The target is a putative glucan synthesis protein from Corynebacterium, possibly just one domain of it. Its binding site combines a largely hydrophobic helical patch with loops and strands rich in acidic residues.

Target sequence: MSHQFSFDDVFIRTGKPCDSVRLAEIERRIGFVLPETYRQIVMGCGGGLIRGGINRIREDDELGCMVKTLYGNGQPTDGYDDHSLDKLCLPLMETWEMPQWGFFVGEADGEIHTPILLNLTNPMYPPGALVCVDLEVEEEVLIAESFDALWQVIQRNVEKARADTTGF

Starting 64-residue minibinder: MSWKEKEVLEKRRRFYEKMRKIYNKLPEELRKKLGPIDDDSDEIFNKVDRAVREALVYRGFKLL

Co-folded model of the target and the binder:
């Protein structure tokens, strides 16, 4: 049986937890229903900045090898910590001219240079897949076929990190 | 310079041109805080990114 991990094991800085009413309002504003595991993260902690040491999803140093940020129910604080799906993602997509076939949900190793899009309509990728885009050199890479697949990698990384510290 | 290196430099130039367009749409007080953006270092990009977020989230401005 796998170990249950708290959101503090994944995120160094989080948004705010929220109920299903607030989550439904977020989904209404962004125009689609989030994957179920993502919905539970947004309700449970509001998303946020993923801890270094567990945020690597591939062993290479290529585009999208790390996931730094997942947007959710951001904190009403300084702009640097507000990772709000319903207030920030659409304006940032528009400002930085991100591809319109997906929705900006997070940032990879290059932060806003390398947004992570959740695929809505691009037939080149599975629906709900996560695609990292390099806005500077106009390249993209599939980083996970679904949000569940991405989250499973993160959970395995937390498990490995715990085993390393307990094993001495 | 190789053909591939020239292509990368041209894409970088276009990206910084986009950054300068974004800078010009920022509210005047944020532009004054940043000062002129006449270099293409990563430091200037990070400052513009922070100012964009400030304008969008905390001041309620629309940039487009």
């Amino acid at each position: 049986m796998s170990h249950q991990f708290s959101f503090d094991d994944v995120f160094i800085r989080t948004g705010k937890p929220c109920d299903s009413v607030r989550l439904a309002e977020i989904e209404r504003r962004i125009g689609f229903v989030l994957p179920e595991t993502y919905r539970q993260i947004v309700m449970g902690c509001g998303g946020g900045l993923i801890r270094g040491g567990i945020n690597r999803i591939r062993e290479d140093d290529e585009l999208g090898c790390m996931v730094k940020t997942l947007y959710g129910n951001g904190q009403p604080t300084d702009g640097y910590d507000d990772h709000s799906l319903d207030k920030l993602c659409l304006p940032l997509m528009e400002t930085w001219e991100m591809p319109q076939w997906g929705f900006f949900v997070g940032e990879a190793d290059g932060e806003i240079h390398t947004p992570i899009l959740l695929n809505l309509t691009n037939p080149m990728y599975p629906p709900g897949a996560l695609v990292c885009v390099d806005l500077e050199v106009e390249e993209e890479v599939l980083i996970a076929e679904s949000f569940d697949a991405l989250w499973q990698v993160i959970q395995r990384n937390v498990e490995k990190a715990r085993a390393d510290t307990t094993g001495f | 310079m190789s053909w591939k290196e020239k292509e990368v430099l041209e894409k970088r130039r276009r990206f910084y041109e986009k950054m300068r367009k974004i800078y010009n749409k920022l509210p005047e007080e944020l532009r004054k805080k940043l000062g002129p953006i006449d270099d293409d270092s990563d430091e200037i990009f990070n400052k513009v990114d922070r100012a964009v977020r400030e304008a969008l989230v905390y001041r309620g401005f629309k940039l487009l």

All structures and binding outcomes here are computed, with no measurements behind them. The binder uses helix 1 to reach target E97 and L135 to V137, and helix 3 to cover target L88, L92 and I112. Both helices meet target W96. Each variant is made from the best design so far, the reference, and compared with it.

R50->K changes a helix 3 arginine that rests against target Y80. Computed binding is essentially unaltered, so the reference stays. Lysine makes no steady contact, suggesting that this touch on Y80 is dispensable.

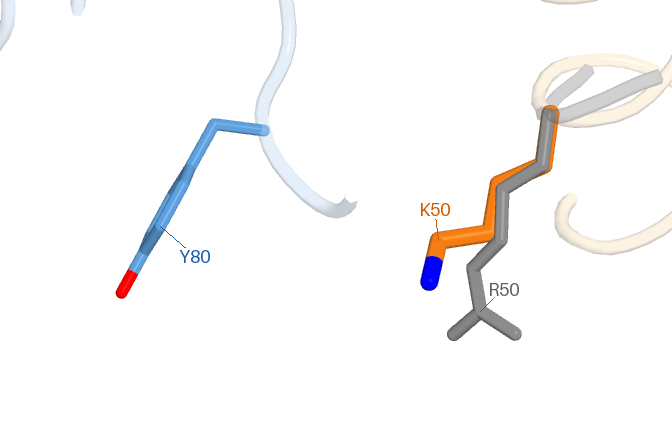
R50->K beside target Y80, with the old side chain gray, the new one orange and target residues blue. Throughout, dashed lines are the polar contacts of just the one model drawn; a bond that most other predictions lack is treated as absent in the text.

Y16->W replaces a helix 1 tyrosine with no lasting target contact. Predicted engagement improves, and this becomes the reference. The tryptophan hydrogen-bonds to target E136, probably because its indole NH is better placed to reach the carboxylate. Binder V57 also picks up target P76.

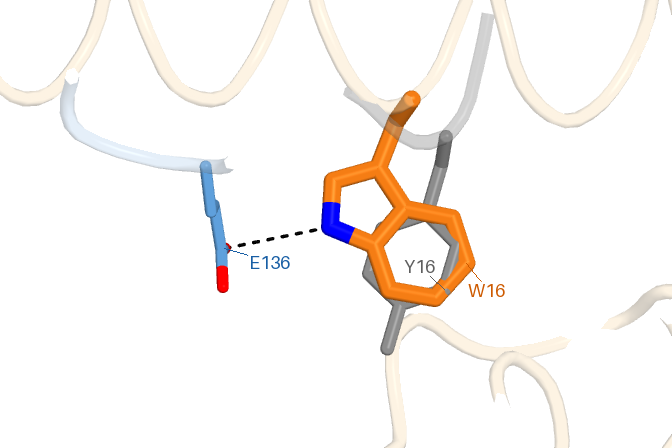
Y16->W with target E136.

D49->L/R53->Y changes two helix 3 residues. D49 lies against target I112, while R53 hydrogen-bonds to target Y71, touches Y80 and L92, and forms a salt bridge with E107. The modelled interaction loses much of its strength, and the pair is dropped. No reliable pose emerges. Losing the arginine's polar network is a plausible cause, but the two changes cannot be separated.

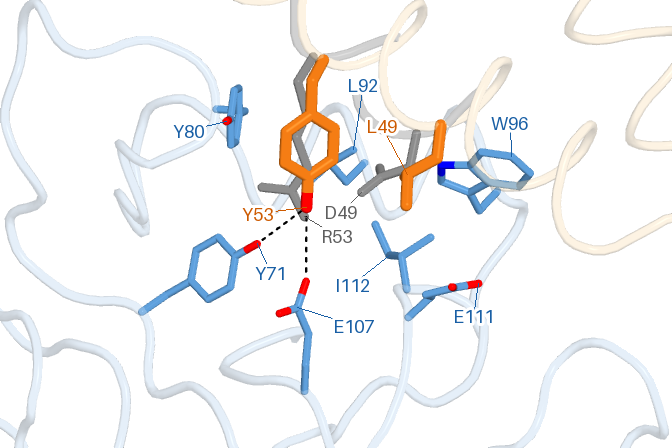
D49->L/R53->Y among target Y71, L92, E107 and I112.

K11->H alters a helix 1 lysine lying along target V137 and E138. Binding is computed to be weaker, so lysine stays. Histidine keeps both contacts and adds a hydrogen bond to the V137 backbone. Being mostly neutral, it may suit this acidic stretch less well.

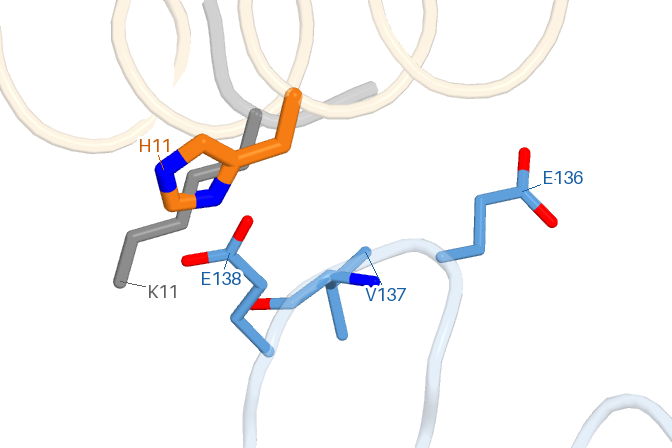
K11->H beside target E136, V137 and E138.

L56->I swaps a helix 3 leucine on target P91 and L92 for its isomer. Predicted engagement is comparable, and the reference is unchanged. Isoleucine retains only the P91 contact, so the position seems to allow some variation in hydrophobic shape.

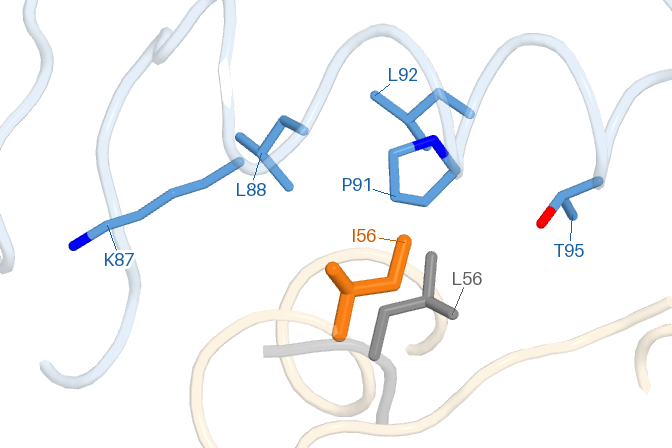
L56->I near target L88, P91 and L92.

R14->L/I22->K changes helix 1, where R14 forms a salt bridge with target E138 and I22 sits on target T95 and W96. The modelled interaction loses strength, and neither change is kept. L14 has no steady partner, and K22 trades W96 for a salt bridge with target E97. Binder K11, R12 and K18 each lose a contact too. Either the missing charge at 14 or the lost hydrophobic cover at 22 could be responsible.

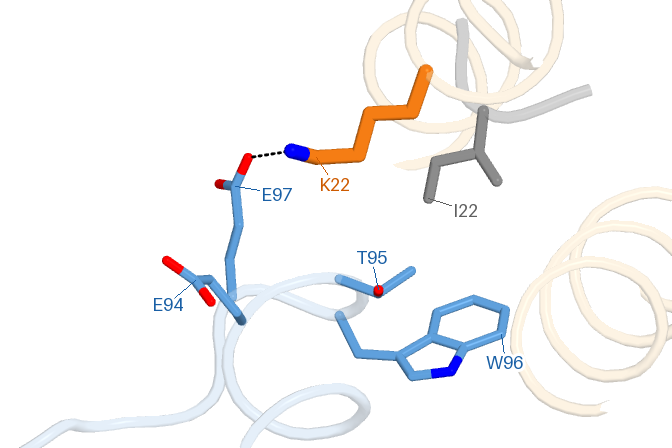
I22->K with target T95, W96 and E97.

L56->P puts proline in place of the leucine on target P91 and L92. Computed binding is far weaker, and leucine stays. The complex has no dependable pose, probably because proline, lacking a backbone NH, disrupts helix 3.

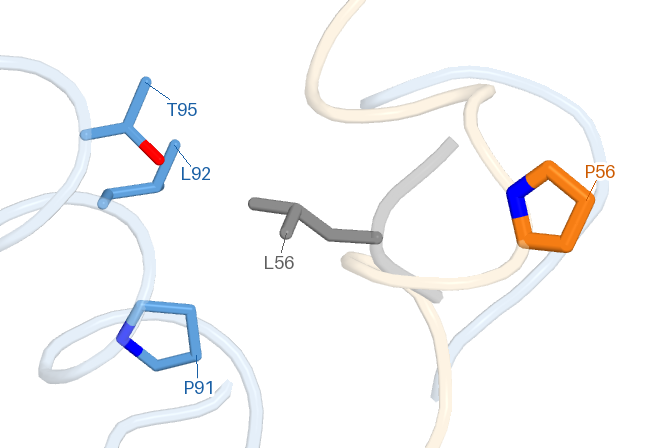
L56->P laid onto the earlier design's pose, beside target P91, L92 and T95.

I44->T changes a helix 3 residue with no steady hold on the target. Predicted engagement improves, making this the reference. Threonine makes no steady contact either, but binder D49 gains a hydrogen bond to target W96 and binder W16 settles against target E136. Meanwhile, binder F15 leaves W96 and binder D42 approaches the like-charged E136. A small shift in helix packing may be involved, though the contacts offer no direct explanation.

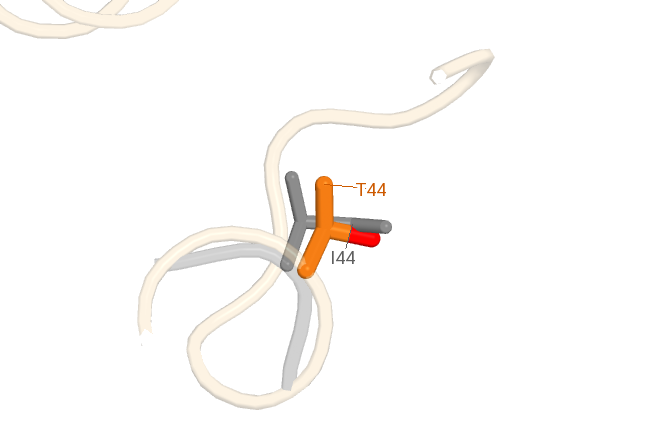
I44->T, with no target residue close enough to draw.

R50->S shortens the arginine next to target Y80. The interaction is predicted to lose strength, so arginine remains. Serine still touches Y80, but binder R12, F15 and W16 lose contacts. Since lysine was tolerated without touching Y80, positive charge or a helix-favoring side chain probably matters more than that contact.

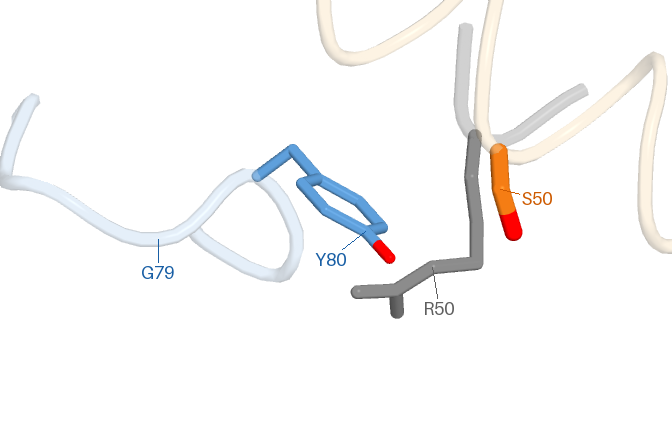
R50->S beside target G79 and Y80.

K11->N replaces the lysine on target V137 and E138 with a short amide. Computed binding is much weaker, and the change is discarded. Like histidine, asparagine keeps both contacts and hydrogen-bonds to the V137 backbone, while binder R12, D49 and V57 each lose an interaction. Both substitutions suggest that this backbone bond cannot replace a long, positive side chain.

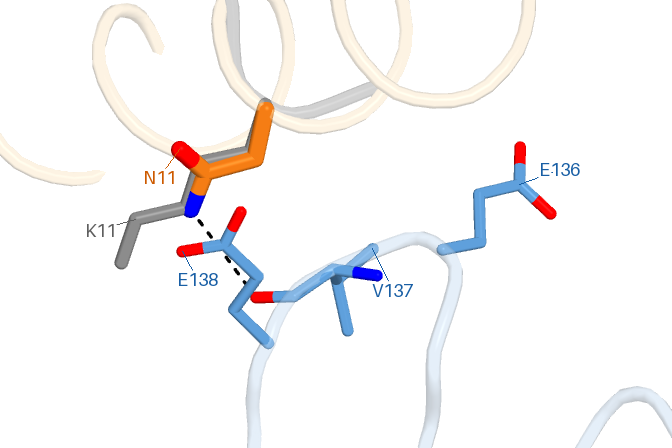
K11->N with target E136, V137 and E138.

F15->Y adds a hydroxyl to the helix 1 ring nestled against target H113, L135 and E136. Predicted engagement is reduced, so phenylalanine stays. Tyrosine reaches target W96 and hydrogen-bonds to H113, but binder W16 lets go of E136 and binder R12 leaves target V137. Accommodating the hydroxyl may cost its neighbors more than it gains.

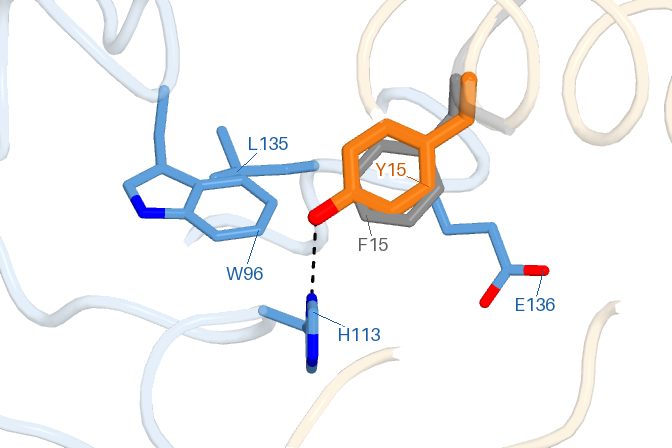
F15->Y among target W96, H113, L135 and E136.

N46->L changes a helix 3 asparagine that only grazes target E111. The modelled interaction weakens, and asparagine is retained. Leucine's contact is just as marginal, and binder D49 loses its hydrogen bond to target W96. A polar residue probably fits better beside the glutamate.

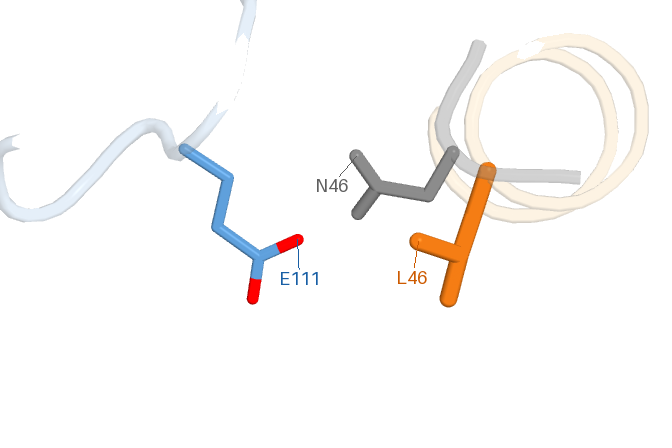
N46->L beside target E111.

E54->Y replaces a helix 3 glutamate that touches and hydrogen-bonds to target Y80. Computed binding is about the same, leaving the reference in place. Tyrosine hardly reaches Y80, but binder Y58 gains a hydrogen bond to the backbone of target D78, which may compensate.

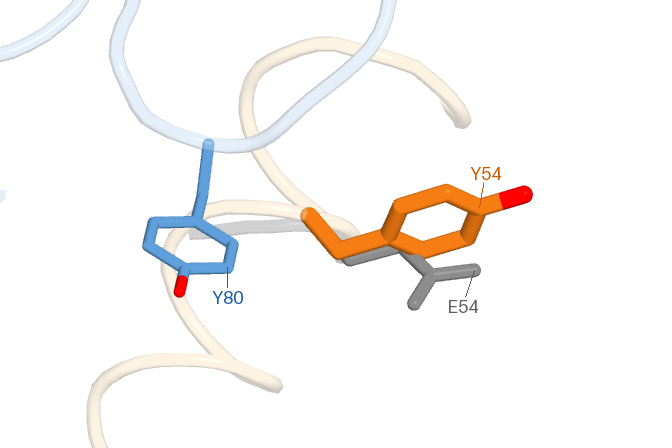
E54->Y with target Y80.

D49->E lengthens the aspartate that hydrogen-bonds to target W96 and rests on I112. Predicted engagement falls sharply, so aspartate stays. Glutamate touches both residues but loses the hydrogen bond, and its charge lies near target E107. The extra methylene may be hard to accommodate here.

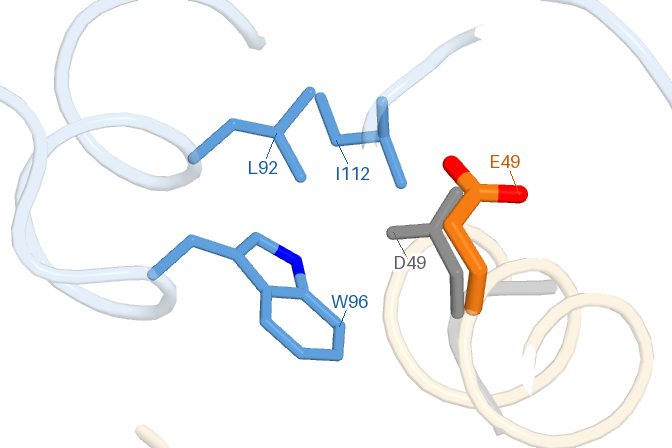
D49->E among target L92, W96 and I112.

R53->P/V57->L removes the arginine that engages target Y71, L88, L92 and E107, and enlarges the valine on target P76 and L88. The modelled interaction loses a great deal of strength, and both changes are dropped. Proline touches only L88, while leucine sits on target K87 and L88. Lost polar bonds and a distorted helix are likely causes, although the leucine's share is unknown.

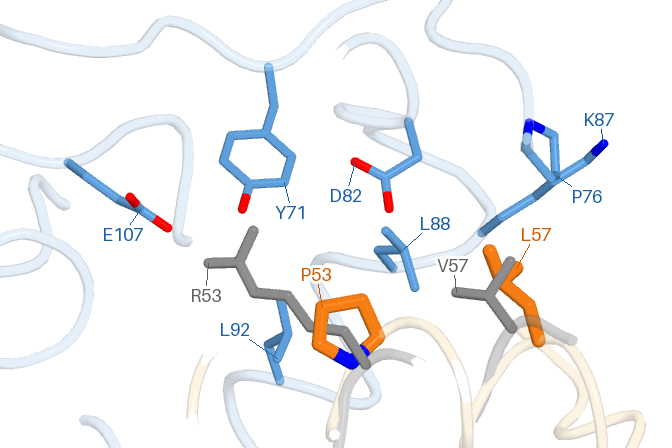
R53->P/V57->L near target Y71, P76, K87, L88 and E107.

F45->L/L56->I changes two helix 3 hydrophobes, F45 on target W96, I112 and H113, and L56 on target P91 and L92. Computed binding is tighter, and the pair enters the reference. L45 keeps all three partners, I56 adds target L88, and binder N46 now hydrogen-bonds to target E111. Binder D42 also moves away from target E136. The helix may seat better with a smaller residue at 45, but L56->I was neutral only in an earlier background, so the credit belongs to the pair.

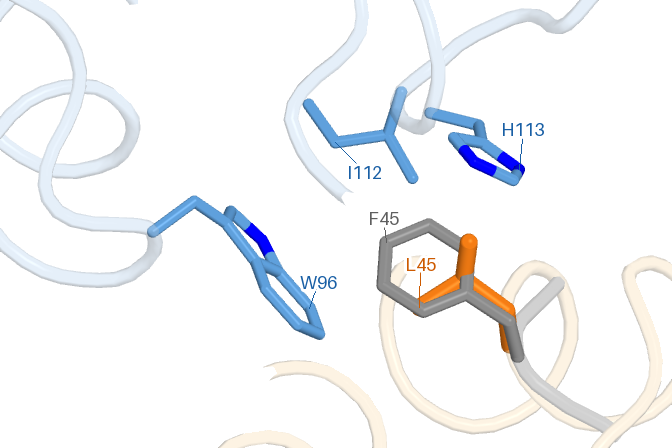
F45->L with target W96, I112 and H113.

V52->I enlarges a helix 3 valine touching target T95. Predicted engagement is reduced, and valine stays. Isoleucine reaches target W96, but binder V48 loses that residue, and binder R53 and I56 both lose target L92. The added bulk may prop the helix away from the surface.

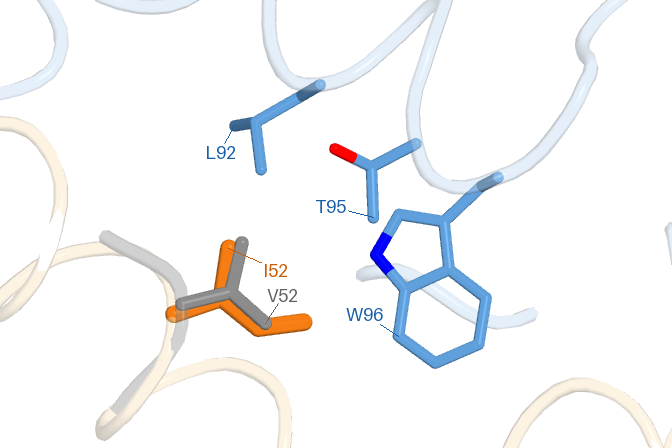
V52->I beside target L92, T95 and W96.

D49->E is now made in the updated reference, where aspartate hydrogen-bonds to target W96, touches I112 and lies near E107. The interaction is predicted to lose strength, so D49 remains. This time glutamate keeps the hydrogen bond and avoids E107, but it presses on W96 while binder V48 loses its contact there. Excess length therefore explains both glutamate results better than repulsion or a lost bond does.

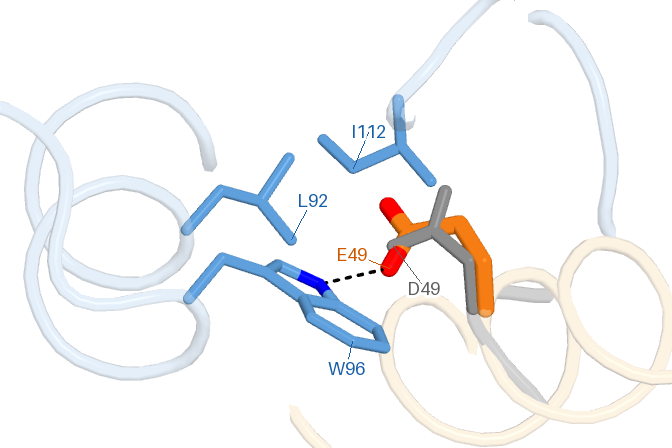
D49->E in the updated reference, with target L92, W96 and I112.

The best design overall carries Y16->W/I44->T/F45->L/L56->I. It is predicted to bind far better than the start, with a confidently modelled interface.

Final sequence: MSWKEKEVLEKRRRFWEKMRKIYNKLPEELRKKLGPIDDDSDETLNKVDRAVREAIVYRGFKLL

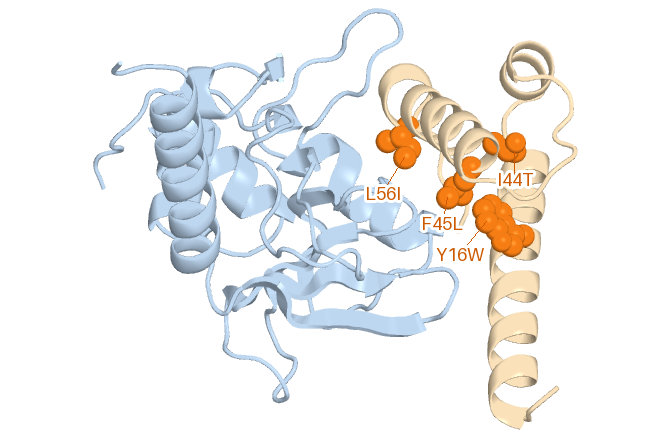
The final complex, with the target pale blue, the binder pale orange and side chains that differ from the start as orange spheres.

On helix 1, the predictions favor positive side chains facing the target's acids: binder K11 near E138, R12 paired with E136, and K18 with E97. They also favor phenylalanine at 15 against target H113 and L135, and tryptophan at 16 bonding to E136. Binder M19, I22, L45 and V48 supply hydrophobic cover around target W96.

On helix 3, they favor modest aliphatic residues at 45, 52, 56 and 57, interspersed with well-placed polar groups: N46 to target E111, a short D49 to target W96, and R53 to target Y71 and E107. Threonine at 44 and a long, positive residue at 50 appear to help indirectly. They disfavor proline in this helix, extra bulk at 49 or 52, and loss of charge at 11. An added hydrogen bond is not enough on its own, as the variants at 11 and 15 each gain one and are still predicted to bind more weakly.